# Designing an antibody Fv against a bacterial ABM domain-containing protein

The target is a bacterial ABM domain-containing protein: MKWLEVIKLRSAGKDSPLLEELLLSIDKFNQRGLVEMKTFHHSALESDWSIHLHWESERPQQNGSSFGLRLAQAFKEFGLVDHSIWIEEEK

The starting heavy and light chains, each numbered sequentially, are: VH: QVHLQQSGAELMKPGASVKISCKATGYTIIFNFIEWVKQRPGHGLEWLGEINPFDGETHYNEKFKGKATFTTDTSSNTAYMQLSSLTSEDSAVYYCSRLDNRRHDAYWGQGTSVTVSS VL: DIVMTQATPSIPVTPGESVSISCRSNKSLGPSDFKHFFYWFLQRPGQSPRLLIFRVTNRYSGVPDRFSGSGSGTAFTLRISRVEAADVGIYFCLQTFSVPLTFGAGTKLELK

Every structure and binding effect described here is computed, not measured.

## The heavy loops and the light-chain edge

Step 1 is heavy Phe31Tyr/Asp55Thr with light Phe34Arg, and the bottom line is improved predicted binding. Heavy Tyr31 keeps the ring against target Lys28 and Phe29 and the backbone hydrogen bond to Asn30. Heavy Thr55 trades a salt bridge with target Arg70 for contact with Ser66, while light Arg34 largely gives up packing on target Lys2 and Glu56. These contacts do not explain the gain. The variant becomes the parent, the best design so far, on which further swaps are made.

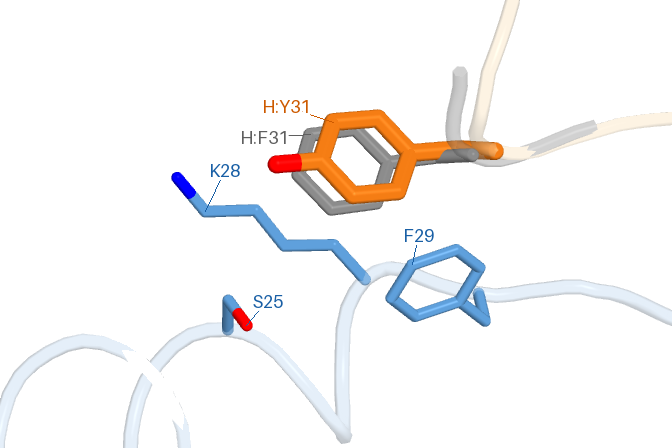
Heavy Phe31Tyr beside target Ser25, Lys28 and Phe29, with the old side chain gray, the new one orange and target residues blue. Dashes in these pictures mark polar contacts in a single prediction; the discussion ignores those that don't recur across predictions.

With step 2, heavy Asn32Ser/Arg102Tyr and light Thr96Ser, the binder is predicted to hold the target less firmly. Both serines gain hydrogen bonds, heavy Ser32 to target Asn30 and light Ser96 through its backbone to target Arg32. However, heavy Arg102 formed a salt bridge with target Asp27 and hydrogen bonds to the backbone of Asp27 and Phe29, and tyrosine loses them all. The parent stays.

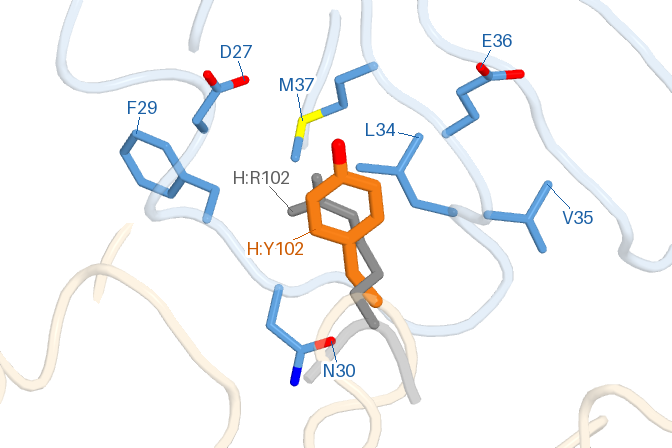
Heavy Arg102Tyr among target Asp27, Phe29, Asn30 and Leu34 through Met37.

Step 3 models heavy Phe33His/Glu50Trp/Arg103Ala, which appears to impair binding. Heavy His33 adds a hydrogen bond to the backbone of target Arg32, but heavy Trp50 cannot replace glutamate's salt bridge to that arginine. Heavy Ala103 also gives up packing and a hydrogen bond at target Lys28. Either loss could matter, and the swaps are dropped.

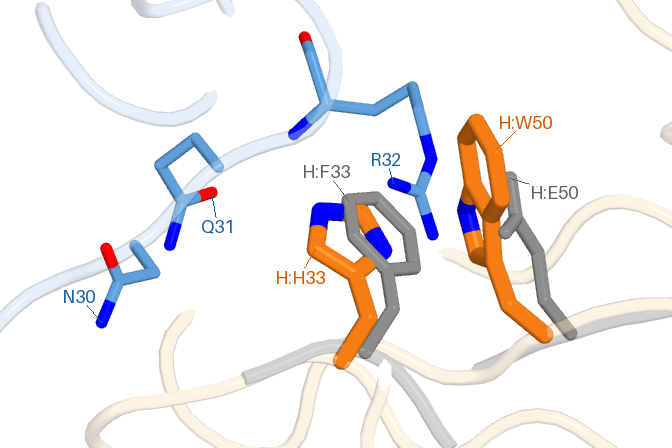
Heavy Phe33His/Glu50Trp near target Asn30, Gln31 and Arg32.

Step 4 is heavy Arg102Tyr alone, and in a word the prediction is worse. The ring packs against target Asn30, Glu36 and Met37, but the bonds to Asp27 and Phe29 disappear again. This isolated swap suggests that the site wants arginine's positive charge and hydrogen-bond donors, which packing does not replace. Arginine stays.

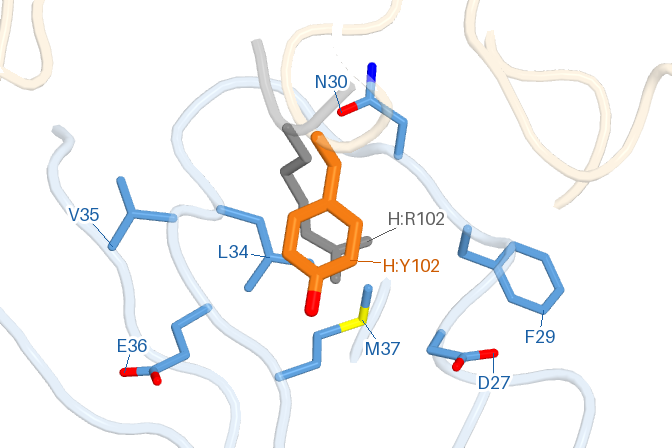
Heavy Arg102Tyr with target Asp27, Phe29, Asn30 and Leu34 through Met37.

In step 5, heavy Tyr31Arg with light Asp33Met/Phe97Ile is expected to lower affinity sharply. In the parent, heavy Tyr31 lies against target Lys28 and Phe29, light Phe97 rests on target Ser57, and light Asp33 only grazes target Lys2. The variant cannot be placed reliably on the target, so its contacts are unknown. It is discarded.

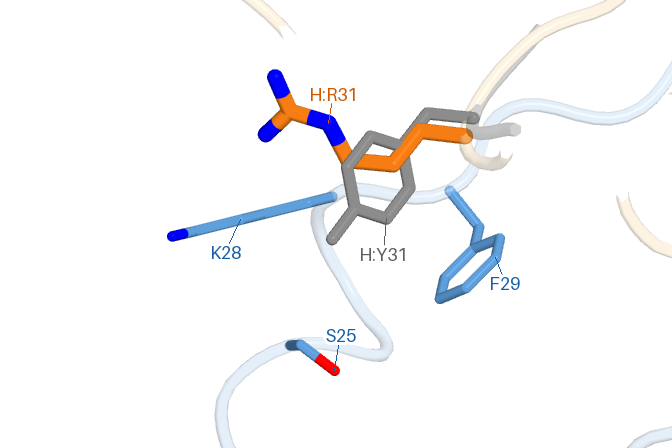
Heavy Tyr31Arg near target Ser25, Lys28 and Phe29.

The light His36Arg variant of step 6 is a weaker predicted binder than the parent. Both side chains pack against target Val35, although light Pro31 now loses contact with target Lys2. A long, charged side chain may suit this nonpolar contact less well than a compact ring. Histidine is kept.

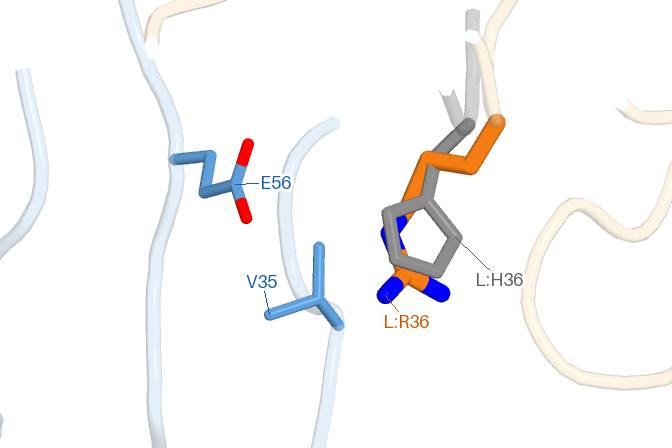
Light His36Arg beside target Val35 and Glu56.

## Around the target's Asn30 to Gly33 loop

For step 7, heavy Phe33Tyr/Glu57Trp with light Phe37Tyr, the bottom line is much poorer predicted binding. Heavy Tyr33 adds a hydrogen bond to target Asn30, and heavy Trp57 remains as marginal at target Ser66 as glutamate was. Light Tyr37 loses phenylalanine's close fit against target Gly33, Val35 and Glu56, and light His36 slips off Val35. The added hydroxyl may disturb that patch, though it is not tested alone. The parent stays.

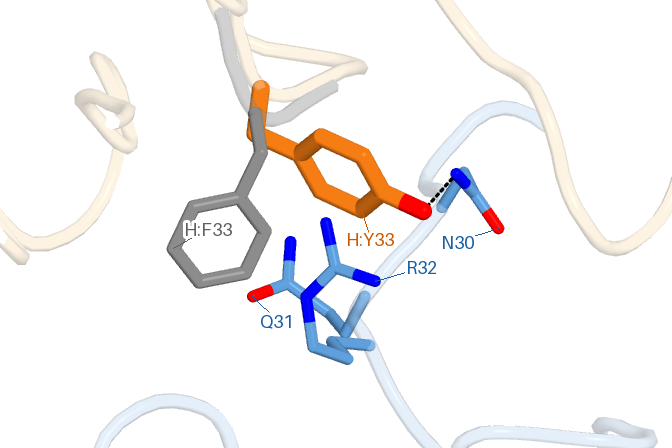
Heavy Phe33Tyr beside target Asn30, Gln31 and Arg32.

With step 8, heavy Glu57Leu and light Ser98Thr/Leu101Ser, the modeled binder holds the target more firmly. Light Leu101 merely packed against target Arg32, whereas serine hydrogen-bonds to it. Heavy Glu50 gains packing on that arginine, and heavy Asn32 engages target Asn30. Heavy Leu57 and light Thr98 make only glancing contact. A small polar neighbor plausibly helps accommodate the target's arginine, but the credit belongs to the set, which becomes the parent.

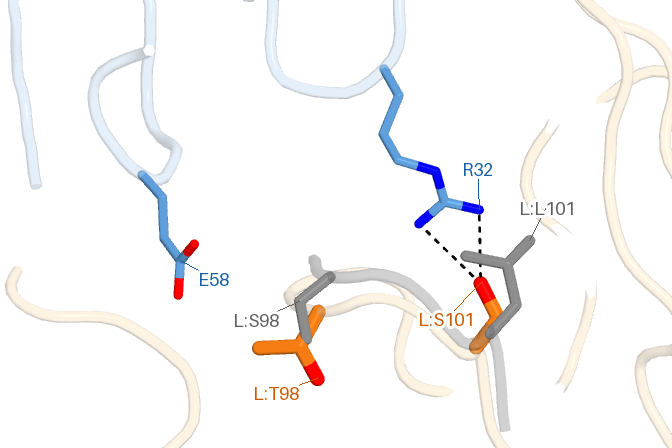
Light Ser98Thr/Leu101Ser near target Arg32 and Glu58.

Step 9 models heavy Tyr31Trp/Asn32Asp/Asn101Asp, which appears to impair binding severely. Heavy Trp31 and Asp32 preserve their predecessors' contacts. Heavy Asp101, however, loses the hydrogen bonds to target Asn30 and the backbone of Gln31 and Leu34. Asparagine's amide can donate to backbone carbonyls and aspartate's carboxylate cannot, a likely contributor to the decline. None of these swaps is kept.

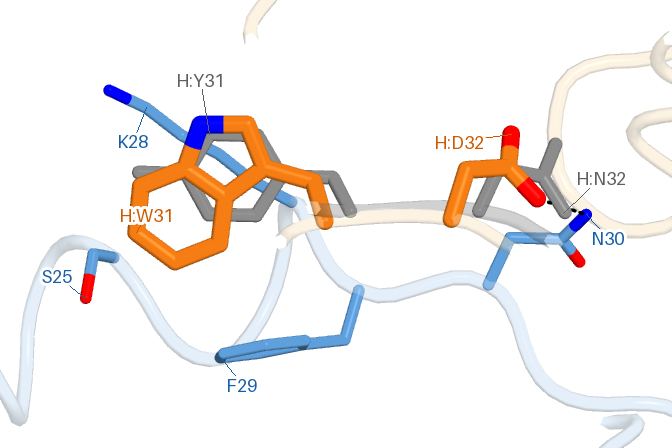
Heavy Tyr31Trp/Asn32Asp with target Ser25, Lys28, Phe29 and Asn30.

Step 10 is heavy Phe33Asn/Glu35Tyr with light Pro31Met, and the prediction is roughly neutral. Heavy Asn33 withdraws from target Gln31 and Arg32, heavy Tyr35 gives up a salt bridge to Arg32, and light Met31 leaves target Met1. New contacts, including a hydrogen bond from light Ser32 to target Lys2, may compensate. The parent stays, but neither heavy Phe33 nor Glu35 looks indispensable.

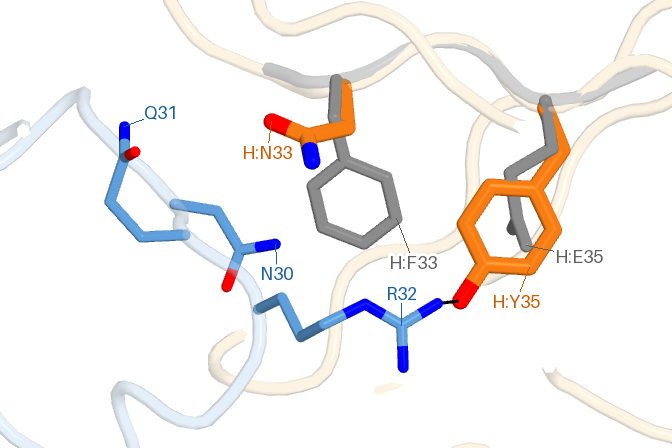
Heavy Phe33Asn/Glu35Tyr near target Asn30, Gln31 and Arg32.

In step 11, heavy Tyr31Gln/Phe33Arg with light Ser101Gln is expected to reduce affinity greatly. Heavy Gln31 loses the ring's contact with target Ser25 and Phe29. Heavy Arg33 brings positive charge close to target Arg32, which also loses its salt bridge with heavy Glu35. Light Gln101 still hydrogen-bonds to that arginine, so repulsion and lost packing are the more evident suspects. The variant is dropped.

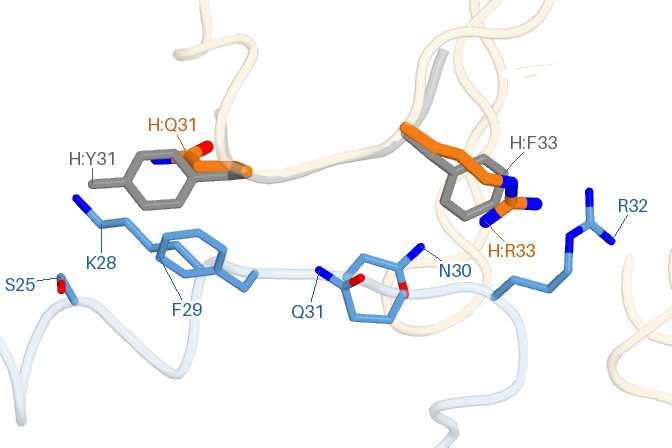
Heavy Tyr31Gln/Phe33Arg with target Ser25 and Lys28 through Arg32.

The step 12 variant, heavy Glu50Val/Asn52Leu with light Ser32His, is a far weaker predicted binder than the parent. No dependable bound arrangement emerges. Chemically, heavy Val50 cannot make glutamate's salt bridge to target Arg32, nor heavy Leu52 asparagine's hydrogen bond to target Gln31, while light Ser32 had no stable contact to lose. Leaving those polar target residues unpartnered is probably costly, and the parent stays.

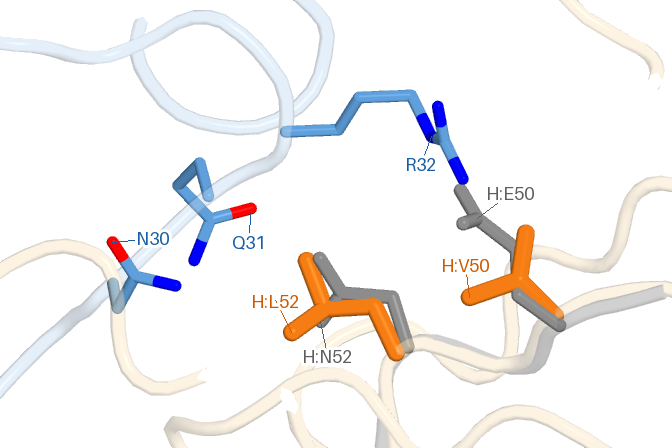
Heavy Glu50Val/Asn52Leu, overlaid on the parent's pose, near target Asn30, Gln31 and Arg32.

For step 13, heavy Asp100His with light Pro31Ser/Ser101Leu, the bottom line is a large loss of predicted binding. Heavy His100 still packs against target Asn30, but neighboring heavy Asn101 loses its side-chain hydrogen bonds to target Asn30 and Leu34. Light Ser31 trades contact with target Met1 for a hydrogen bond to Glu56, and light Leu101 forfeits the hydrogen bond to target Arg32. Several changes could contribute, and none is retained.

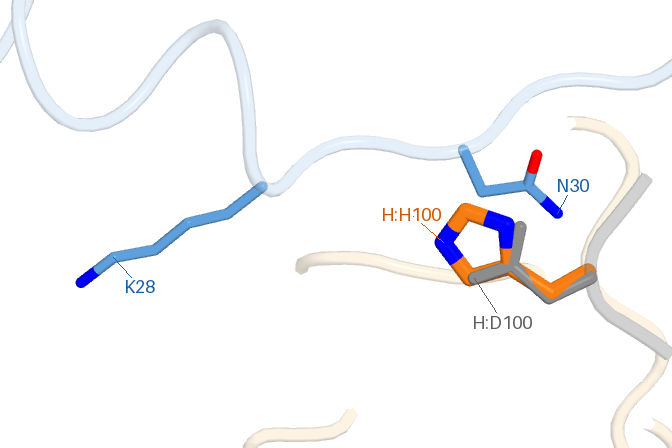
Heavy Asp100His beside target Lys28 and Asn30.

## The target's helices and the adjoining loop

With step 14, heavy Asn32Gln/Thr55Asn and light Ser101Tyr, the binder is predicted to hold the target much less firmly. In the parent, heavy Asn32 hydrogen-bonds to target Asn30, light Ser101 does so to target Arg32, and heavy Thr55 rests against target Ser66 and Phe67. Larger side chains might crowd these sites, but the modeled complex is too uncertain to tell. The parent stays.

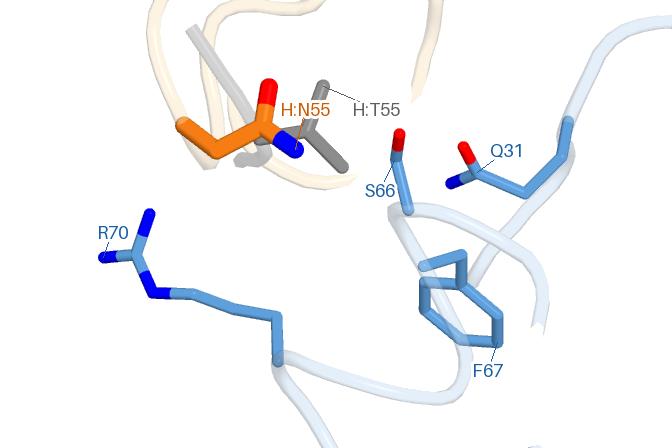
Heavy Thr55Asn, overlaid on the parent's pose, near target Gln31, Ser66, Phe67 and Arg70.

Step 15 models heavy Phe54Ile, which appears to leave binding about the same. Isoleucine keeps the contact with target Phe29 and the backbone hydrogen bond to Arg70, but loses packing on Phe67 and Arg70. The light chain meanwhile picks up contacts at target Lys2, Glu56 and Ser57. A smaller hydrophobic side chain seems sufficient here, although phenylalanine is kept.

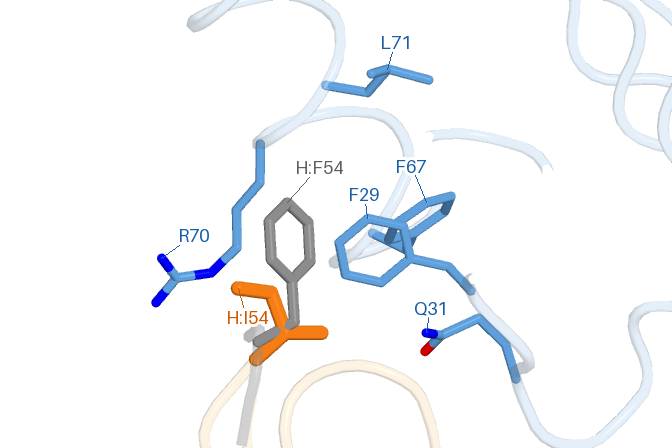
Heavy Phe54Ile among target Phe29, Gln31, Phe67, Arg70 and Leu71.

Step 16 is heavy Tyr31Glu/Thr55Asp with light His36Arg, and in a word the prediction is worse. Heavy Glu31 keeps the backbone bond to target Asn30 and contact with Lys28, but loses Ser25 and Phe29. Heavy Asp55 exchanges packing for a hydrogen bond to target Ser66. Light Arg36 still meets target Val35, yet was unfavorable alone in step 6, so the heavy swaps cannot be assigned the blame. The parent is unchanged.

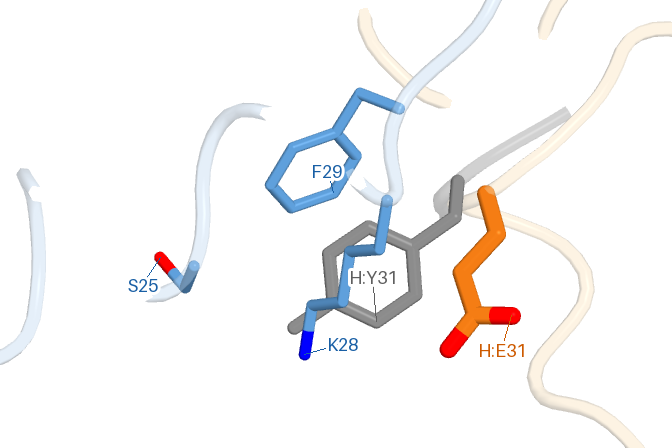
Heavy Tyr31Glu beside target Ser25, Lys28 and Phe29.

In step 17, heavy Phe33Pro is expected to raise affinity. The ring's packing on target Gln31 and Arg32 disappears, as does heavy Glu35's salt bridge, and proline only brushes target Asn30. The light chain gains contacts with target Lys2, Glu56 and Ser57. Direct contacts do not explain the benefit; proline may stiffen the heavy loop or let the chains settle differently. The swap is kept.

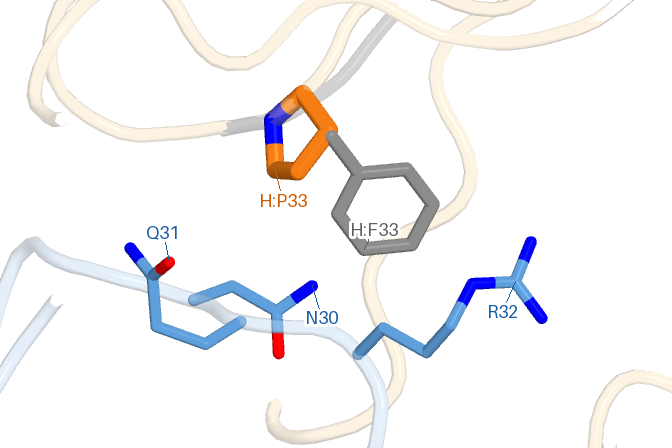
Heavy Phe33Pro near target Asn30, Gln31 and Arg32.

## The assembled interface

The best design overall carries heavy Phe31Tyr/Phe33Pro/Asp55Thr/Glu57Leu and light Phe34Arg/Ser98Thr/Leu101Ser. It is predicted to bind far better than the starting design, with a confidently modeled interface.

Its sequences are: VH: QVHLQQSGAELMKPGASVKISCKATGYTIIYNPIEWVKQRPGHGLEWLGEINPFTGLTHYNEKFKGKATFTTDTSSNTAYMQLSSLTSEDSAVYYCSRLDNRRHDAYWGQGTSVTVSS VL: DIVMTQATPSIPVTPGESVSISCRSNKSLGPSDRKHFFYWFLQRPGQSPRLLIFRVTNRYSGVPDRFSGSGSGTAFTLRISRVEAADVGIYFCLQTFTVPSTFGAGTKLELK

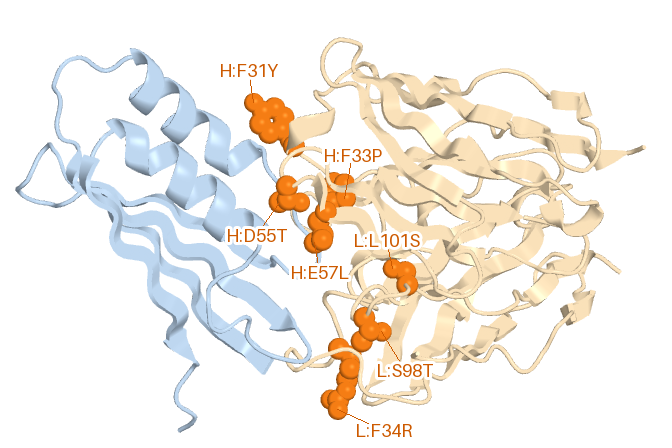
The whole final complex, with the target pale blue, the binder pale orange and side chains that differ from the start as orange spheres.

## What this target wants from a binder

The predictions favor polar partners for the target loop from Asn30 to Leu34. Target Arg32 is served by an acid at heavy 50 and a small hydroxyl side chain at light 101. Asparagines at heavy 32, 52 and 101 supply hydrogen bonds to target Asn30, Gln31 and the Leu34 backbone, respectively. These preferences are inferred from combined swaps.

Single swaps give firmer support for arginine at heavy 102, facing target Asp27, for histidine over arginine at light 36, and for proline over phenylalanine at heavy 33. Heavy 54 accepts either phenylalanine or isoleucine against target Phe29. The favored design also has tyrosine at heavy 31 and arginine at heavy 103 against target Lys28, with phenylalanines at light 37 and 97 covering the region of target Val35 and Glu56 to Glu58.

The predictions argue against positive charge beside target Arg32, nonpolar replacements at heavy 50, and removing the hydrogen-bond donors at heavy 101 and 102. They also caution against preserving every salt bridge on principle, since those from heavy 35 and 55 both vanish in steps that improve predicted binding.